Pairing a minibinder with the strand edge of an ACT domain

The edge of a beta sheet poses a two-part chemical problem. Its exposed backbone needs hydrogen bond partners in register, while the oily side chains around it need cover from water. Here the edge belonged to an ACT domain-containing protein from Vagococcus, and the binder was a miniprotein of 86 residues. All structures and binding outcomes below were predicted by computer, and none was measured.

The target sequence: MKLLLNEEEHYSVVQFPASYQPNMVEMKGFKSVIWTAEECSVVAVTAQLDPTEAIAVEDGWVLLQISGVLDFALTGILTQIANPLAEAGVSIFALSTYNTDYVLLKAVDVERSLPVLAAAGHQVTTA

The starting binder: GAEREALKKVVAFISSSLAEQAGDGPGHVRIRAPLDGSDNPVDYNGLAAFLPYLLEDLKDYDLSVIAVDDEENNVLDVDITARKRQ

Predicted structure:
């Protein structure tokens, strides 16, 4: 697969109280907000987050994006990325939309992840 | 005013569509709008304004909002997923 990686933007995964409403106007680029009964989970560029009400914060993530529009007849697309990384001991955080998948991996794991992804047949372009 | 009433109608449509779909599995809505949102209630300012209404309409659901702004192409791309809580 063709994958896009921007190493210059660092993301945080942040746990907030379930009632939290992030100021999405101030979040540029990629952002994800998930509300459940127990929490509000936010993924956004670290510099654009206000951690004041955060319950927990995990910094140091970078975004790996599957390039192009996914054909729903294709199966195992996210798994084709996740399995090689898991076998190499690389932690990931994955988010799926109707049209594409986003994978976050730790910035410290990028260098060792690139050859793993290449060996699995993926083509990684840096932004 | 008239812009606030238009926003409420858009939100009601989105939340109704998500809830109807979520009866048989997850509900999905995709919104693509210009970032320059003077004529579109779901731009940057509209997203901030409509989010509280969406949360209230879907309070019994797990809600996912994933958004990407692309300033080069003047596009805000928003994917909304709702799953009914069990």
């Amino acid at each position: 697969m063709k994958l896009l990686l921007n190493e210059e933007e660092h993301y945080s995964v942040v746990q907030f109280p379930a009632s939290y409403q992030p100021n999405m106007v101030e979040m540029k680029g990629f952002k994800s907000v998930i509300w459940t009964a127990e929490e509000c989970s936010v993924v956004a560029v670290t510099a654009q987050l206000d951690p004041t009400e955060a319950i927990a914060v995990e910094d140091g993530w970078v975004l790996l994006q599957i390039s192009g529009v996914l054909d729903f007849a294709l199966t195992g697309i996210l798994t084709q990325i996740a399995n090689p990384l898991a076998e190499a001991g690389v932690s990931i955080f994955a988010l799926s939309t109707y049209n594409t998948d986003y994978v976050l991996l730790k910035a410290v794991d990028v260098e060792r992840s690139l050859p793993v992804l290449a060996a699995a047949g993926h083509q990684v372009t840096t932004a | 005013g008239a812009e606030r009433e238009a926003l409420k109608k858009v939100v009601a449509f989105i939340s109704s569509s998500l809830a109807e779909q979520a009866g048989d599995g997850p509900g999905h809505v995709r919104i693509r709008a210009p970032l320059d949102g003077s004529d579109n209630p779901v731009d940057y300012n509209g997203l901030a304004a409509f989010l509280p209404y969406l949360l209230e309409d879907l309070k019994d659901y797990d809600l996912s909002v994933i958004a990407v702004d692309d300033e080069e192409n003047n596009v805000l791309d928003v994917d909304i997923t709702a799953r009914k809580r069990q």

In the starting model, the binder's second strand ran along that edge, with L63, V65, A67 and D69 making backbone hydrogen bonds to target W35, V33, K31 and G29, respectively. Binder I66 lay against target F30, S32 and T97, and the binder's second helix covered target M24, V25 and W35. Each step mutated the best design so far, called the incumbent.

Step 1, A48M+D69E+R85K, was predicted to lower affinity. Binder M48 added contact with target M24, but E69, a carbon longer than aspartate, lost the salt bridge to target K31 and the backbone pairing with G29. Binder K85 lacked arginine's hydrogen bond to the backbone of target T36. The extra oily contact probably could not repay these polar losses, and the starting design stayed.

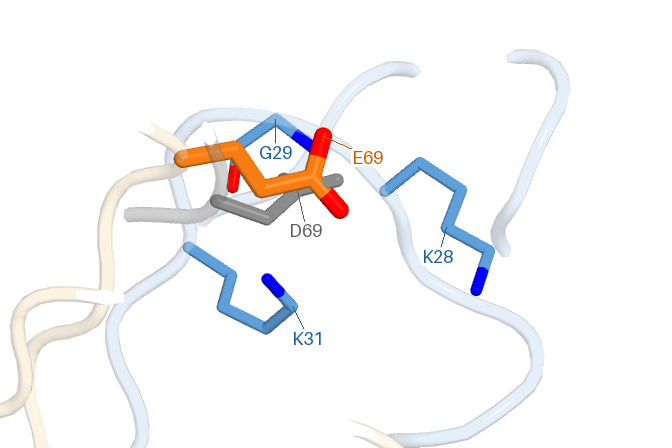
Binder D69E beside target K28, G29 and K31, with the old side chain in gray, the new one in orange and target residues in blue. Only one of the repeated predictions is pictured each time, with dashes for its possible hydrogen bonds; some don't hold up in repeat predictions, and the text doesn't count them.

Following Y44V+D79Q+R85V in step 2, the target was expected to be bound less well than by the incumbent. Binder V44 still touched target V25, and Q79, on the third strand, gained a hydrogen bond to target T97. However, the short V85 let go of target T36 and A37, and binder D69 again lost its backbone pairing. Loosening both ends of the paired edge may have outweighed the new bond.

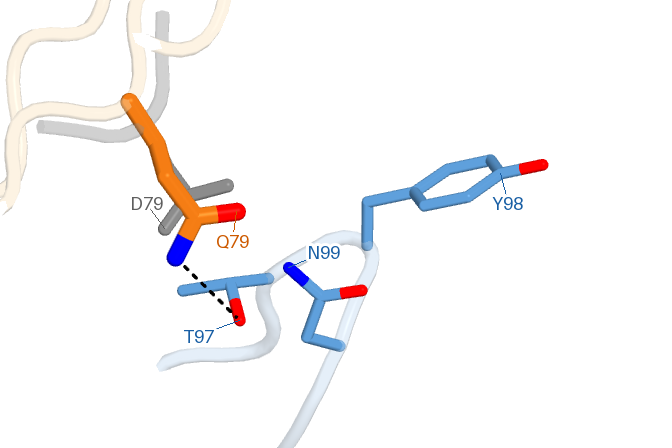
Binder D79Q with target T97, Y98 and N99.

In step 3, N40S+A49S+N73R seemed to do nothing to predicted binding. None of these loop and helix positions held a lasting contact with the target before or after, which fitted the neutral result. The mutations were not kept.

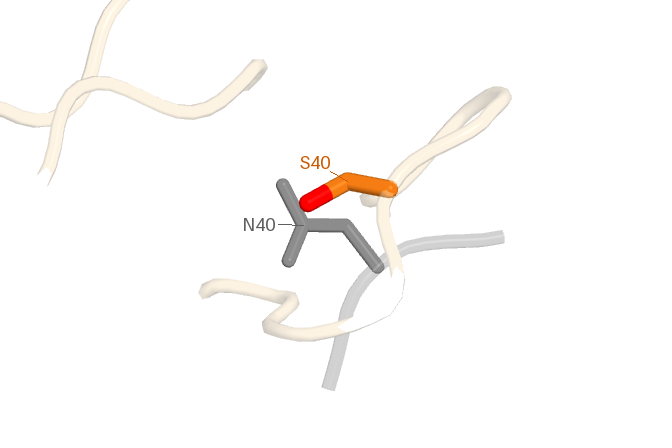
Binder N40S, with no target residue near enough to show.

Step 4, L47A+I66R+R85D, was computed to lower affinity sharply. No reliable bound arrangement emerged, so there were no new contacts to read. Binder L47 had covered target M24, and I66 had rested against the ring of target F30, where burying a charge would plausibly be costly. With binder position 85 also reversing its charge, no single mutation could be blamed.

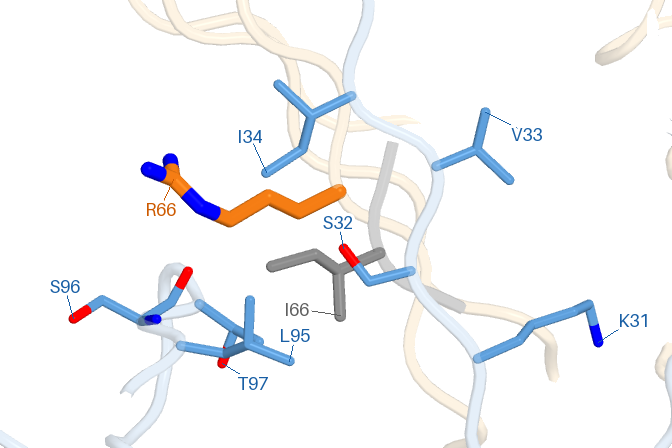
Binder I66R among target K31, S32, V33, I34, L95, S96 and T97.

After L51T+E71I in step 5, modelled binding roughly matched the incumbent's, and the incumbent stayed. On the binder's second helix, the smaller T51 kept target W35 but gave up M24, while loop position 71 lost only a glancing touch on target K28. A full leucine at binder position 51 appeared dispensable.

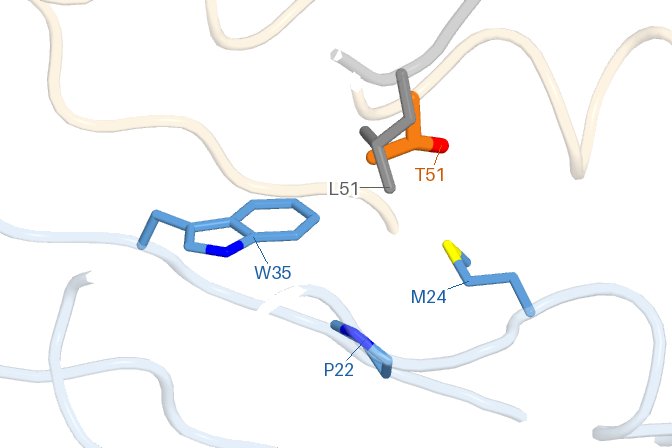
Binder L51T near target P22, M24 and W35.

The I66K+A67M+R85G change in step 6 seemed to hurt predicted binding badly, and the binder could not be placed with confidence. As in step 4, a positive charge replaced binder I66 and the arginine that held target T36 was removed. Methionine also added bulk where alanine had sat against target K31. Any of these could have disturbed the strand pairing.

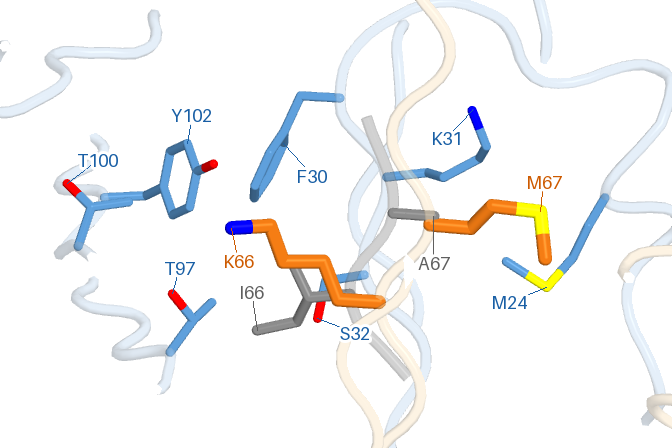
Binder I66K+A67M laid onto the earlier design's pose, near target M24, F30, K31, S32 and T97.

Step 7, Y44W+L63F, was predicted to preserve affinity. Binder W44 traded target V25 for M24 and K31, and hydrogen bonded to the backbone of target M24 and M27. Binder F63 kept leucine's hold on target W35, but binder L51 and V65 lost contact with that ring. Gains and losses apparently cancelled, and neither mutation was carried forward.

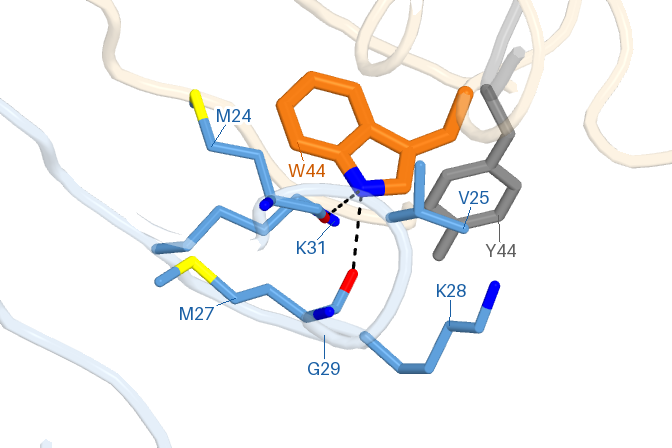
Binder Y44W with target M24, V25, M27, K28, G29 and K31.

Following N45S+L51I in step 8, the target was expected to be bound about as well as by the incumbent, which remained in place. Binder position 45 only grazed target V25 with either side chain. Binder I51, like threonine earlier, kept target W35 and lost M24, again suggesting a tolerant position.

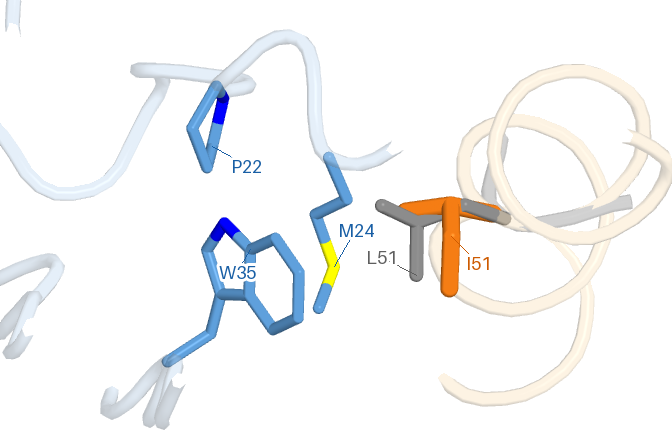
Binder L51I near target P22, M24 and W35.

In step 9, P52L+L63F seemed to hurt modelled binding. Binder L52 merely brushed target Q21, as proline had. Binder F63 kept its backbone bond to target W35 but no longer nestled against it, and binder L47 and L51 came away from target M24. Since F63 had been tolerated in step 7, the cost may have come from L52 or from the combination.

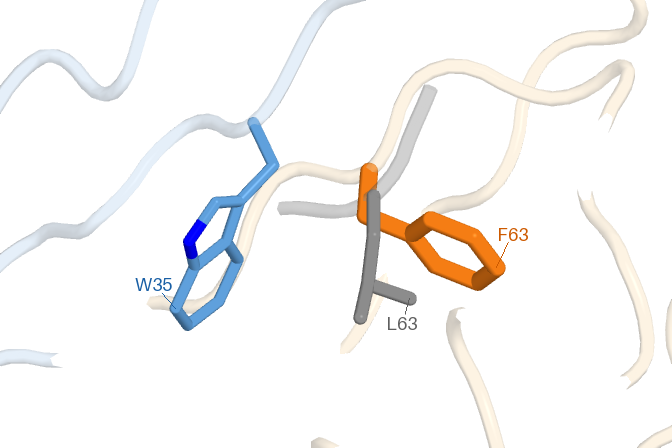
Binder L63F beside target W35.

Step 10, Y44E+P52M, was predicted to enhance affinity and became the incumbent. The contacts did not explain it: binder E44 touched target V25 less than tyrosine had, M52 only skimmed target Q21, and some packing on target M24 disappeared. Proline lacks the backbone NH that a helix uses for hydrogen bonding, so replacing it might have helped. Yet step 9 had also removed it without benefit, and neither mutation was tested alone.

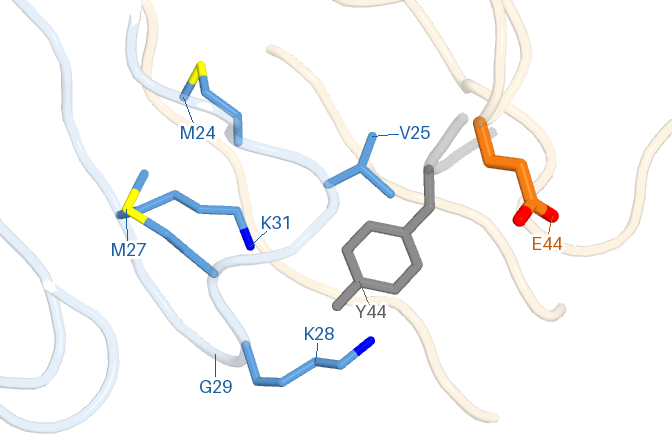
Binder Y44E with target M24, V25, M27, K28, G29 and K31.

After L63F+A67I+R85L in step 11, computed binding was far weaker than the new incumbent's. The binder sat differently. Its I67 left target K31, paired with target V33 and lay against M24 and W35, the role that binder V65 had played. Binder F63 lost its backbone bond to target W35, and L85 made no lasting contact. The strand appeared to have slipped out of register.

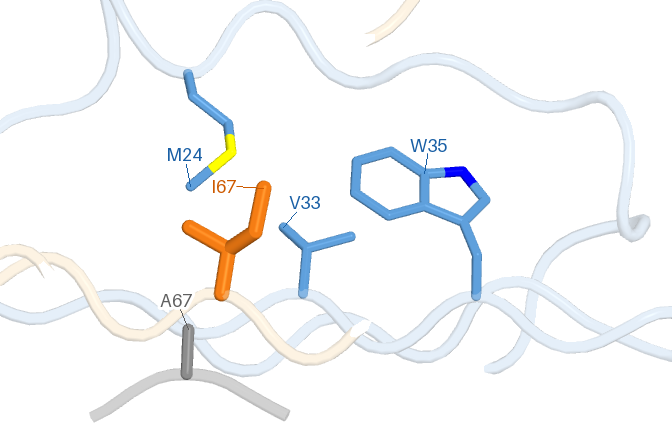
Binder A67I near target M24, V33 and W35, with the old binder laid onto the new pose.

The H28L+E44Y+D62T change in step 12 seemed to do great harm to predicted binding, leaving no trustworthy complex to inspect. Binder H28 had leaned on target Y98, and binder D62 on target T36. Tyrosine at binder position 44 had allowed docking in the starting design, which cast more suspicion on the other two mutations without separating them.

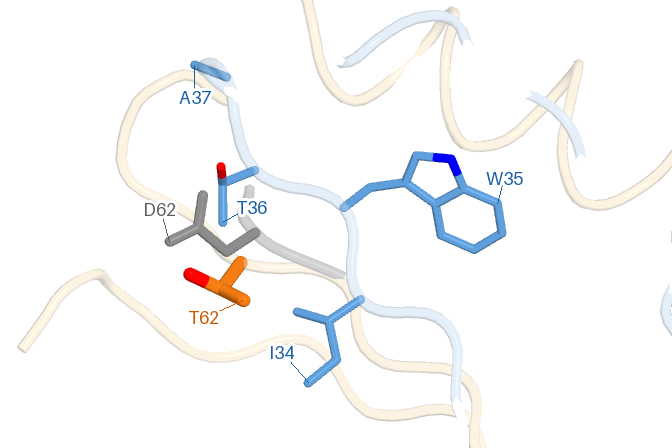
Binder D62T with target I34, W35, T36 and A37.

Step 13, V11A+A33V, was computed to raise affinity, and both mutations were kept. They lay in the binder's first helix and first strand, and neither position made steady contact with the target before or after. Binder E44 did settle against target V25. A small adjustment within the binder's fold was a possible cause, but the contacts left it unresolved.

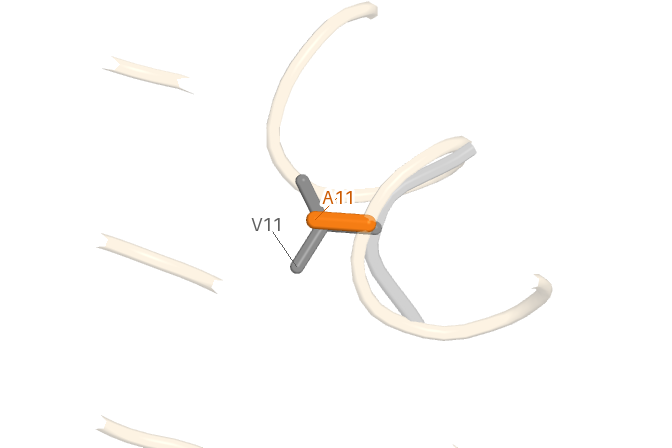
Binder V11A, with no target residue close enough to draw.

Following S64A+A67M in step 14, the target was expected to be bound worse than by the incumbent. Both strand positions gained contacts, binder A64 with target I34 and binder M67 with target M24. Meanwhile binder V65 lost M24, and binder H28 and E44 lost target Y98 and V25, respectively. The methionine may have displaced a useful neighbour instead of filling empty space.

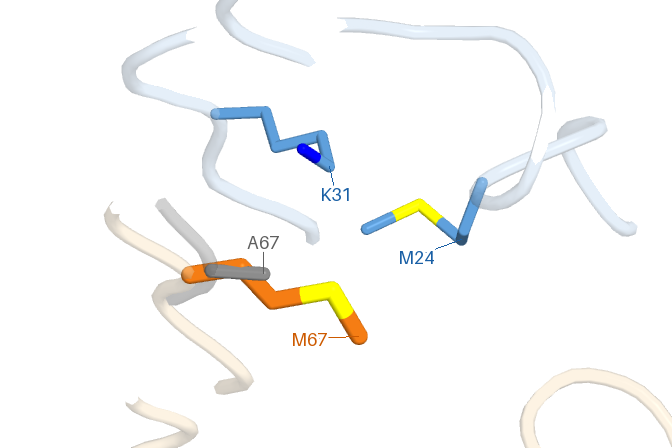
Binder A67M beside target M24 and K31.

In step 15, R30H+L47F+M52A seemed to help predicted binding, giving a new incumbent. Binder L47 had by then been touching only target V25, whereas the broader F47 covered both M24 and V25. Binder R30 had hardly reached target N99, but H30 lay against target Y98, which binder D79 now also touched and held by a hydrogen bond to its backbone. Binder A52 replaced a methionine with no steady contact. Rings plausibly suited both nonpolar patches, though the credit could not be divided.

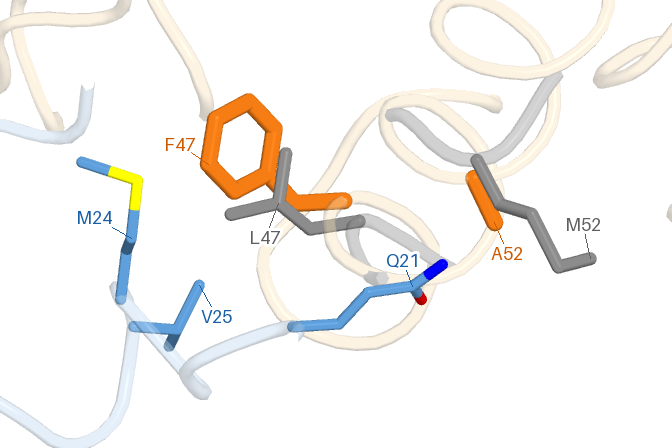
Binder L47F+M52A with target Q21, M24 and V25.

Step 16, L76E+R85Y, was predicted to lower affinity. Binder E76, on the third strand, formed a salt bridge with target K31, but binder D69 lost its own, so the lysine simply changed partners. Binder Y85 hydrogen bonded to the backbone of target A37 while giving up T36. The new bonds were apparently poor substitutes for the old ones.

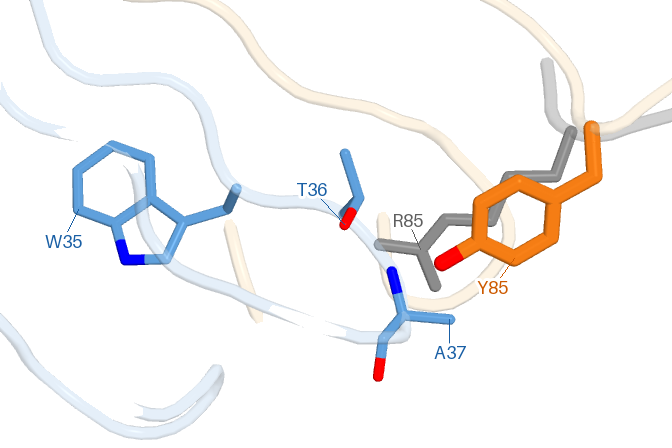
Binder R85Y near target W35, T36 and A37.

The best design overall came from step 15, and its predicted binding was far better than the start's, with a confidently modelled interface. It carried V11A+R30H+A33V+Y44E+L47F+P52A.

Its sequence: GAEREALKKVAAFISSSLAEQAGDGPGHVHIRVPLDGSDNPVDENGFAAFLAYLLEDLKDYDLSVIAVDDEENNVLDVDITARKRQ

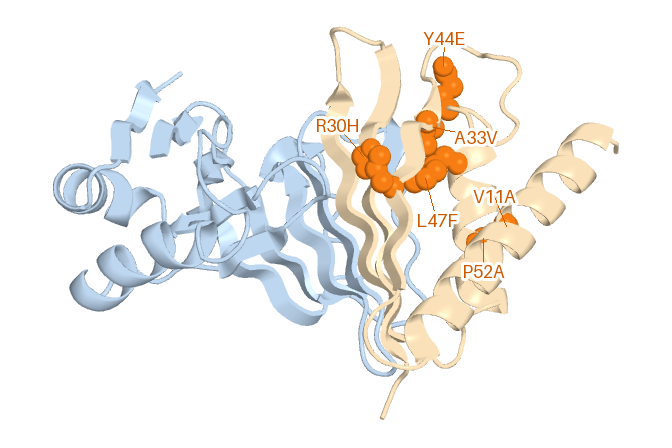
The whole final complex, with the target in pale blue, the binder in pale orange and side chains that differ from the start as orange spheres.

For this target, the predictions favored a binder strand held in register, with L63, V65 and A67 paired to target W35, V33 and K31. They favored aliphatic side chains at binder positions 63, 65, 66 and 68, covering target W35, M24 and F30, and a small one at 67. Polar groups secured the ends: binder D69 at target G29 and K31, and binder D62 and R85 at target T36. On the flanks, the best model placed binder F47 over target M24 and V25, L55 against target W35, and binder H30 and D79 against target Y98.

The predictions disfavored a positive charge at binder position 66, extra bulk at 67, a rival for the D69 salt bridge and every replacement tried for R85, although each came bundled with other mutations. They generally gave no reward for a new contact that came at the expense of the paired strand or its polar anchors.